The surface this antibody Fv covers is mostly helical: two helices and their neighbouring loops on the globular H15 domain of Dictyostelium discoideum histone H1. Every structure and outcome here reflects a computer prediction of the interface, not a lab measurement.

Target: NHPTYQVMISTAIAHYKDRTGSSQPAIIKYIEANYNVAPDTFKTQLKLALKRLVAKGTLTMVKASYKLSE

Starting design: VH: EVQLVQSGAEVKKPGESLKISCKGSGYTFSYYPIGWVRQMPGKGLEWMGYIIPKFGYSRYSEKFKVQVTISADKSISTAYLQWSSLKASDTAMYYCARSALGASSIHVYGVWGQGTLVTVSS VL: DIVMTQTPLSLSVTPGQPASISCRSSQSLQNKYGTNYLHWYLQKPGQSPQLLIYEASNRASGVPDRFSGSGSGTDFTLKISRVEAEDVGVYYCMQGLQVPPTFGQGTKVEIK

The two are predicted to dock like this:
């Protein structure tokens, strides 16, 4: 009952696009507000997805925040 | 300025197909959900579904899930609502809308198209 | 689906007088962070809906301060401190907590 983590993370960051990136807590709050995620596993899976997406170049990490790469 | 401009009014017969459009401007179209809302003549508002154009991810109200298709062409900043076979009961005003910035939910609609009136009659 | 019930369905107000519209949901609209996913829209005659209040009490950009929202959980109120001619139309509450988002039936506000 939710899209992939890439979709959820990317839309969360786009929601805050006018800023210098989105922190992990902001991304969590946006996703929990808009999608049905499993509370026991969500935060772990999100952290793994953020690492993978930074490693792939889909996201850029600036300090403790994440931006969509271009 | 952010705008959503919808295609013009339609007069159709039962059984005909139809695709109406909603073109966004003044913002980066592809990442922001576009919702569709129906208003039958003299009635209130009904949410139909939304799409995230970048990913083609859509979600439907169960009521509309088999009745319409929501799609988008991000290259021209346009979302679509489409019927394969119209019924007289599809006569309504159809609005597209984009979520408001600053709210935590994608279901806070801060920008609305002007509406597309669809009339289906024999 | 979450059912949204508005009262009254119709309201006739003398200009300059206050107006109040109630919205009740069939289940709580409050999330674990305390945010109430209740939003108010105005649809003026012949126009698209426009956002007035989001998350129960926040005025949308450009909305006059005579409009205020309050409430939490299942019971919410929209107030207009002094109704003006431009305020006529149909007011809708909407919950945005669960898919599908659902609207109240609407409250038609007229000037008498």
């Amino acid at each position: 009952n939710h899209p992939t983590y890439q979709v959820m993370i990317s839309t969360a960051i786009a929601h805050y696009k006018d800023r210098t990136g989105s922190s992990q807590p902001a991304i969590i709050k946006y996703i929990e507000a808009n999608y049905n995620v499993a509370p026991d596993t969500f935060k772990t899976q999100l952290k793994l997805a953020l690492k993978r997406l930074v490693a792939k170049g889909t996201l850029t990490m600036v300090k403790a925040s994440y931006k969509l790469s271009e | 300025e952010v705008q959503l401009v919808q295609s013009g009014a339609e007069v159709k017969k039962p059984g005909e197909s139809l695709k109406i459009s909603c073109k966004g401007s003044g913002y980066t179209f592809s990442y922001y959900p576009i919702g569709w809302v129906r208003q039958m003549p003299g009635k209130g508002l009904e949410w139909m579904g939304y799409i995230i154009p970048k990913f083609g991810y859509s979600r439907y109200s169960e009521k509309f899930k088999v009745q319409v298709t929501i799609s988008a062409d991000k290259s021209i900043s346009t979302a679509y609502l489409q019927w394969s076979s119209l019924k007289a009961s599809d006569t309504a005003m159809y609005y597209c809308a984009r979520s408001a910035l600053g709210a935590s939910s994608i279901h806070v609609y801060g920008v609305w198209g002007q509406g597309t009136l669809v009339t289906v009659s024999s | 689906d979450i059912v949204m019930t508005q009262t009254p369905l119709s309201l006739s107000v003398t200009p300059g007088q206050p107006a109040s519209i109630s919205c009740r949901s069939s289940q709580s609209l409050q999330n674990k962070y305390g945010t109430n996913y209740l939003h108010w829209y105005l649809q003026k005659p012949g126009q698209s809906p426009q956002l007035l209040i989001y998350e129960a009490s926040n005025r949308a950009s450009g909305v006059p301060d005579r409009f205020s929202g309050s409430g939490s959980g299942t019971d919410f109120t929209l107030k207009i401190s002094r109704v003006e001619a431009e305020d006529v139309g149909v007011y809708y509450c909407m919950q945005g907590l669960q898919v599908p988002p659902t609207f109240g039936q609407g409250t038609k506000v007229e000037i008498k």

Numbering is sequential along each chain. Binder residues carry VH or VL, and unprefixed residues belong to the target.

At the start, VH Y31, VH Y32, VH F55 and VH Y57 cover the stretch from P3 to A14. CDR-H3 hydrogen-bonds through its backbone to H15 and N34, while CDR-L1 meets K29, E32 and A33.

Applied to this binder, VH A103S/S104I is predicted to be beneficial for binding. Both CDR-H3 positions keep their backbone hydrogen bonds, and the new isoleucine also nestles against Y16, K29, Y30 and A33. Burying that largely nonpolar patch plausibly helps, though the substitutions are not tested separately. This variant becomes the working design.

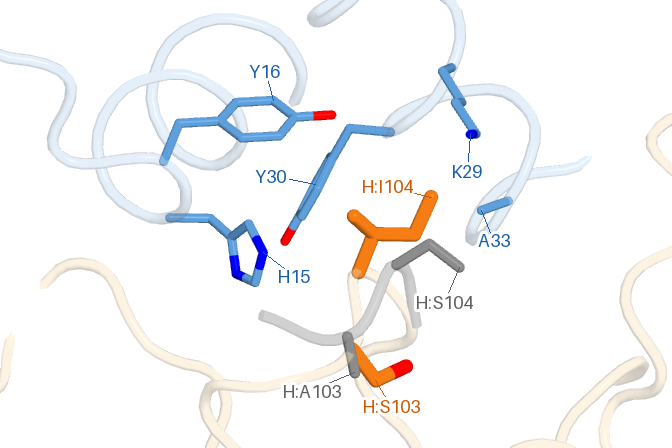
VH A103S/S104I beside H15, Y16, K29, Y30 and A33, with old side chains gray, new ones orange and target residues blue. The close-ups each come from a single predicted structure, whose polar contacts are dashed; the text goes by what most predictions agree on, which may be fewer bonds.

Flag on VH Y32R/I104S: possible no-op for predicted affinity. The serine gives up the isoleucine's packing but hydrogen-bonds to Y16. In CDR-H1, the arginine bonds to H15 where tyrosine reached K17 and the A14 backbone. Gains and losses may cancel, and the working design stays.

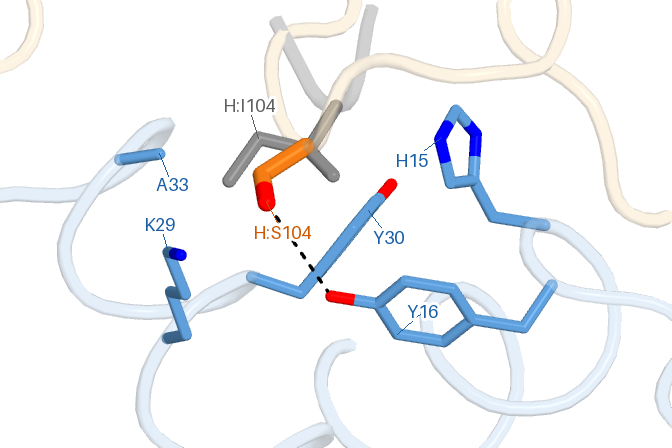
VH I104S with H15, Y16, K29, Y30 and A33.

Our model estimates that VH Y32R/F55H probably diminishes binding. The histidine stays against V7 and swaps packing on S10 for a hydrogen bond. The arginine bonds to the H15 backbone but brings its positive charge near K17. Repulsion or the less hydrophobic ring could be responsible, and the pair is dropped.

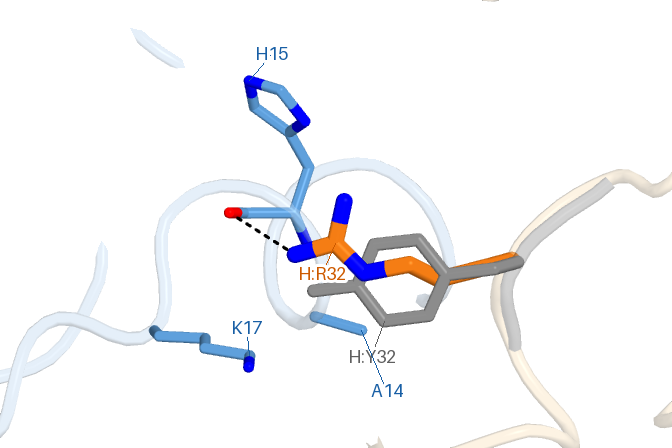
VH Y32R with A14, H15 and K17.

VH Y50I/I104H is likely a large setback for predicted binding. VH Y50 only grazes Y35, whereas VH I104 fills the patch around Y30, which may suit a polar histidine poorly. The variant cannot be placed reliably on the target, so that remains a guess, and it is discarded.

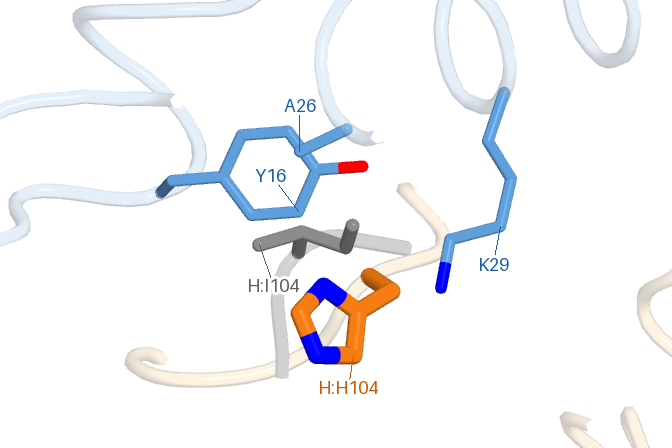
VH I104H with Y16, A26 and K29, the old binder laid onto the new pose.

Applied to the working design, VH Y31Q/Y57I is predicted to be strongly detrimental. VH Y31 lies across S10, T11, A14 and L68, and VH Y57 rests on P3. Losing both broad rings may remove too much contact surface, although no dependable pose emerges to check. Both tyrosines stay.

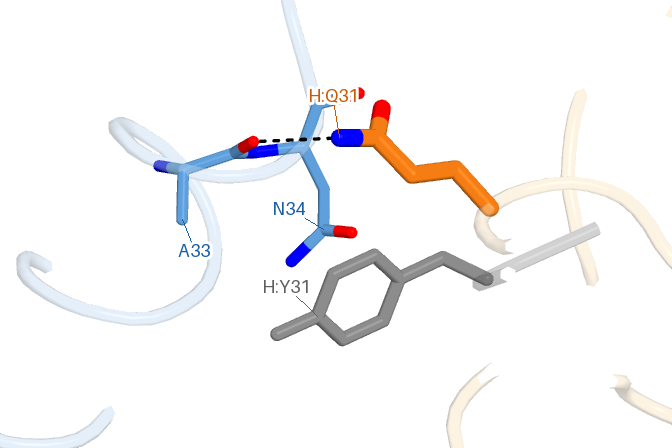
VH Y31Q with A33 and N34, the old binder superimposed on the new pose.

Flag on VH I104Q with VL Y33R/Y37F: possible major loss of predicted affinity. This replaces the packed isoleucine, the tyrosine bonded to E32 and the tyrosine against A33. Arginine might seem a natural partner for E32, but the new geometry is too uncertain to show any pairing. Nothing carries forward.

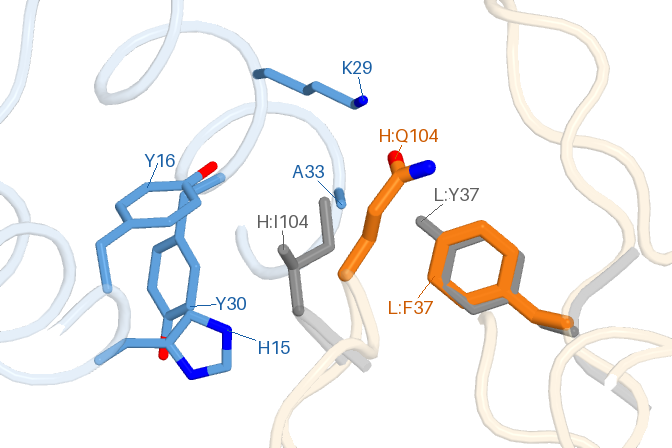
VH I104Q and VL Y37F with H15, Y16, K29, Y30 and A33.

Our model estimates that VH S105G/I106L with VL K32F sharply diminishes binding. Beforehand, VH S105 brushes N34, VH I106 packs and bonds there, and VL K32 forms a salt bridge with E32. Phenylalanine cannot replace that charge pair, making it a reasonable suspect, but the new contacts are unresolved. The set is rejected.

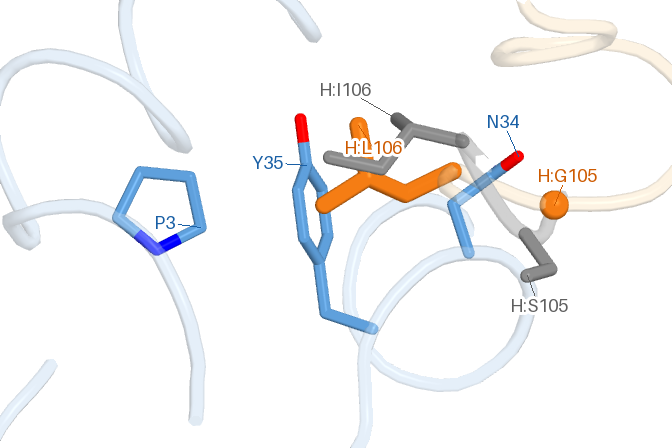
VH S105G/I106L with P3, N34 and Y35, the old binder overlaid on the new pose.

VH I104S with VL Y37Q is likely a setback for predicted binding. The serine retains only the backbone bond to N34, and the glutamine loses the tyrosine's hold on A33. Stripping packing from both chains around A33 may outweigh the new contacts at T11, A14 and H15. The working design stands.

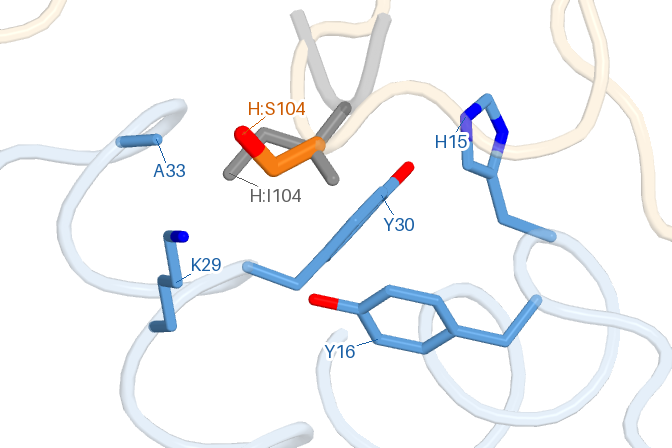
VH I104S among H15, Y16, K29, Y30 and A33.

Applied here, VH Y31Q with VL Y33I is predicted to be very harmful to binding. One substitution removes the ring spanning S10 to A14, and the other removes the hydroxyl available to E32. With no trustworthy placement, their effects cannot be separated, and neither is kept.

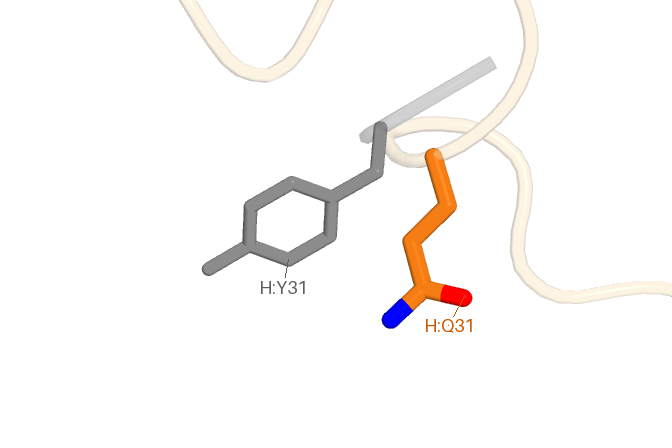
VH Y31Q, the old binder laid onto the new pose, with no target residue near enough to draw.

Flag on VH Y31F/Y57M: possible steep loss of predicted affinity. Phenylalanine preserves the ring that sat near A14, and methionine could in principle cover P3, yet the variant finds no convincing pose. The tyrosine hydroxyls, or the ring against P3, may matter more than hydrophobicity alone. It is set aside.

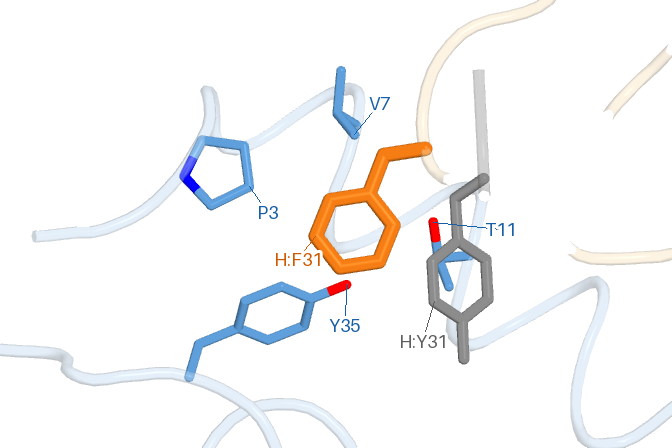
VH Y31F with P3, V7, T11 and Y35, the old binder superimposed on the new pose.

Our model estimates that VH Y32A/I52Q greatly diminishes binding. Alanine cannot reproduce the tyrosine's side-chain bonding around A14 and K17, and glutamine puts a polar amide where isoleucine leaned on T11. Either could hurt, but the resulting interface is too uncertain to read. Neither is adopted.

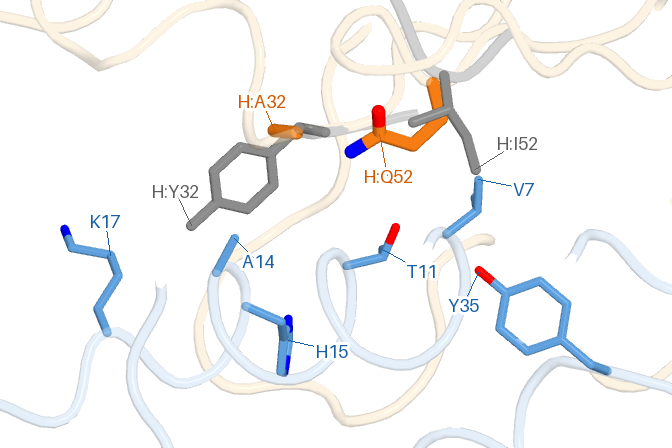
VH Y32A/I52Q with V7, T11, A14, H15, K17 and Y35.

VH Y32R/L101S is likely an improvement in predicted binding. The arginine loses the tyrosine's bonds to A14 and K17 and only skims H15, as VH position 101 does before and after. VH F55 picks up Q6, but the contacts do not really explain the gain. Both substitutions enter the working design.

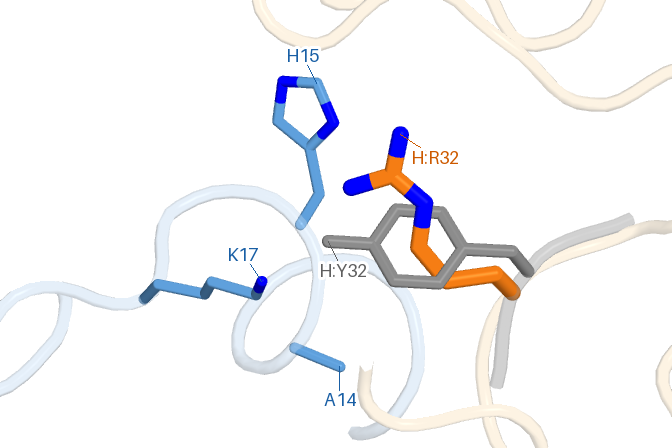
VH Y32R beside A14, H15 and K17.

Applied to this updated binder, VL Q30L/T35I is predicted to be neutral. Neither CDR-L1 position holds a lasting target contact before or after, so the added hydrophobic surface presumably has nothing to cover. Contacts elsewhere shift in both directions, and the pair is not kept.

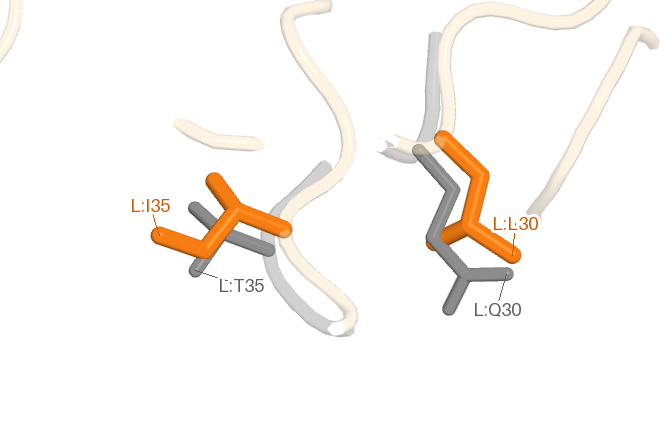
VL Q30L/T35I, with no target residue close enough to draw.

Flag on VH I52V/I106M with VL Y37Q: possibly no change in predicted affinity. The shorter valine eases away from T11 and the glutamine lets go of A33, while the methionine keeps the N34 contacts and reaches Y35. That looks like an even trade, and the working design is unchanged.

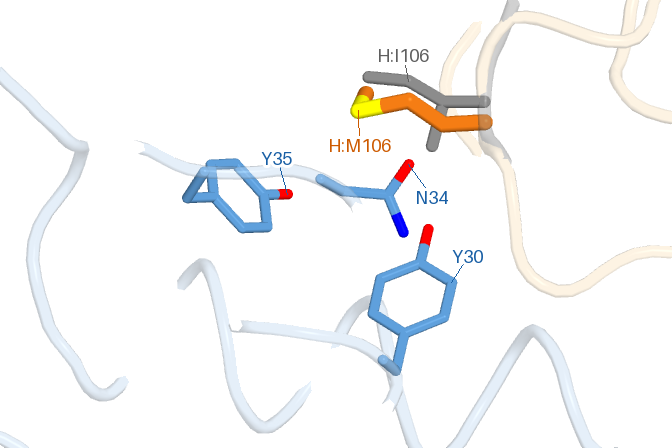
VH I106M with Y30, N34 and Y35.

Our model estimates that VH K54M/S99P with VL Q30L boosts binding. None of these positions steadily touches the target in either form, so the contacts offer no explanation. Proline might stiffen CDR-H3, and removing a lysine might ease the approach to a basic protein, but both ideas are speculative. All three carry forward.

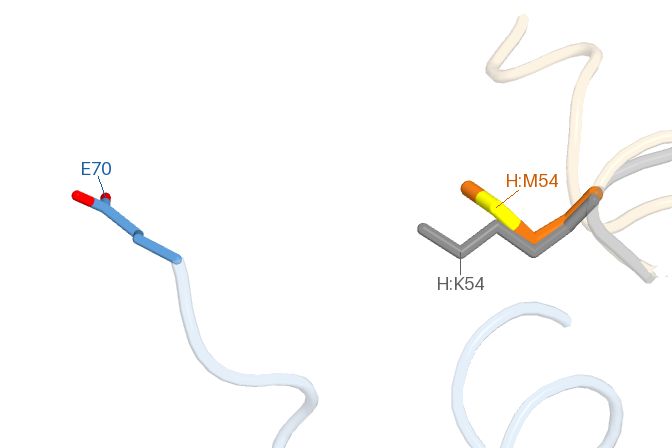
VH K54M with E70.

VH I106M with VL T35I is likely a wash for predicted binding. Methionine again adds Y35 to the existing N34 contacts, while VL position 35 remains off the interface. VH I104 loses Y16 amid other small shifts, which may offset the extra reach. Neither substitution is retained.

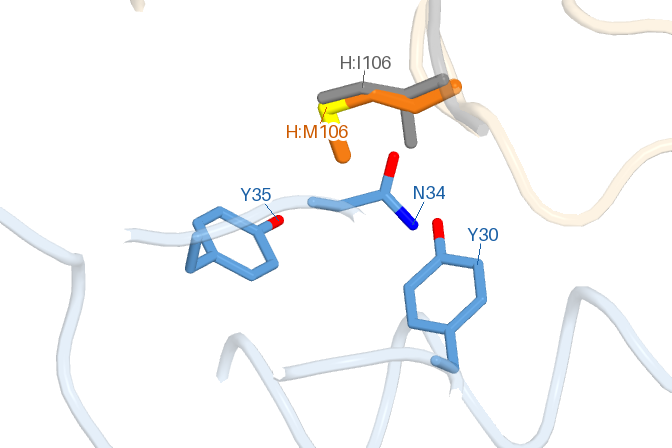
VH I106M beside Y30, N34 and Y35.

Applied to the working design, VH S101L/S105G is predicted to be neutral. The restored leucine grazes K17 as well as H15, and glycine, like serine, only brushes N34. This hints that VH L101S was not the main source of the earlier gain, though the glycine clouds the comparison. The pair is left out.

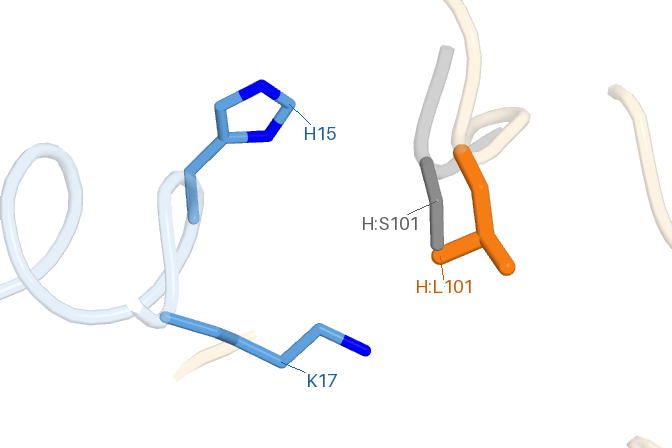
VH S101L with H15 and K17.

The best design overall carries VH Y32R/K54M/S99P/L101S/A103S/S104I and VL Q30L. It is predicted to bind far better than the start, with moderate confidence in its modelled interface.

Final design: VH: EVQLVQSGAEVKKPGESLKISCKGSGYTFSYRPIGWVRQMPGKGLEWMGYIIPMFGYSRYSEKFKVQVTISADKSISTAYLQWSSLKASDTAMYYCARPASGSISIHVYGVWGQGTLVTVSS VL: DIVMTQTPLSLSVTPGQPASISCRSSQSLLNKYGTNYLHWYLQKPGQSPQLLIYEASNRASGVPDRFSGSGSGTDFTLKISRVEAEDVGVYYCMQGLQVPPTFGQGTKVEIK

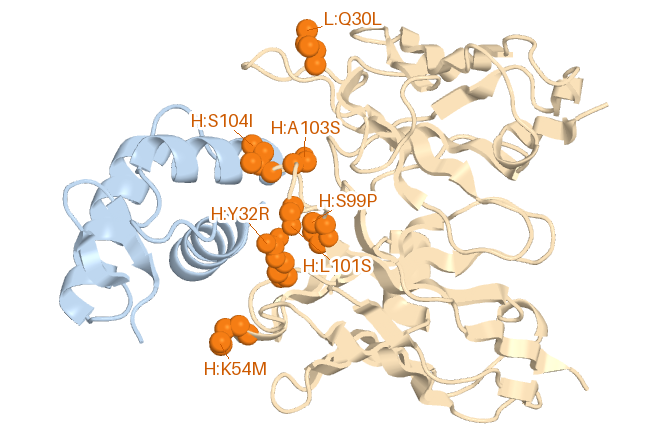
The whole final complex, with the target pale blue, the binder pale orange and side chains that differ from the start as orange spheres.

The predictions favor a hydrophobic side chain, here isoleucine, at VH 104 against Y16, K29, Y30 and A33, framed by CDR-H3 backbone bonds to H15 and N34. VH 106 appears to accept isoleucine or methionine. Around the first helix, they favor tyrosines at VH 31 and VH 57, phenylalanine at VH 55 and an aliphatic residue at VH 52. At E32, they favor the positive charge of VL K32 and the hydrogen bond from VL Y33. VL Y37 covers A33 but seems replaceable in some combinations.

The main things to avoid are replacing those tyrosine contacts in pairs, putting polar residues at VH 104 and giving up the E32 salt bridge, although each lesson comes from combined substitutions and VH I104S is tolerated alongside VH Y32R. That arginine itself fares differently with different partners. Positions with little direct contact also deserve attention, since predicted gains arise there that a contact map would miss.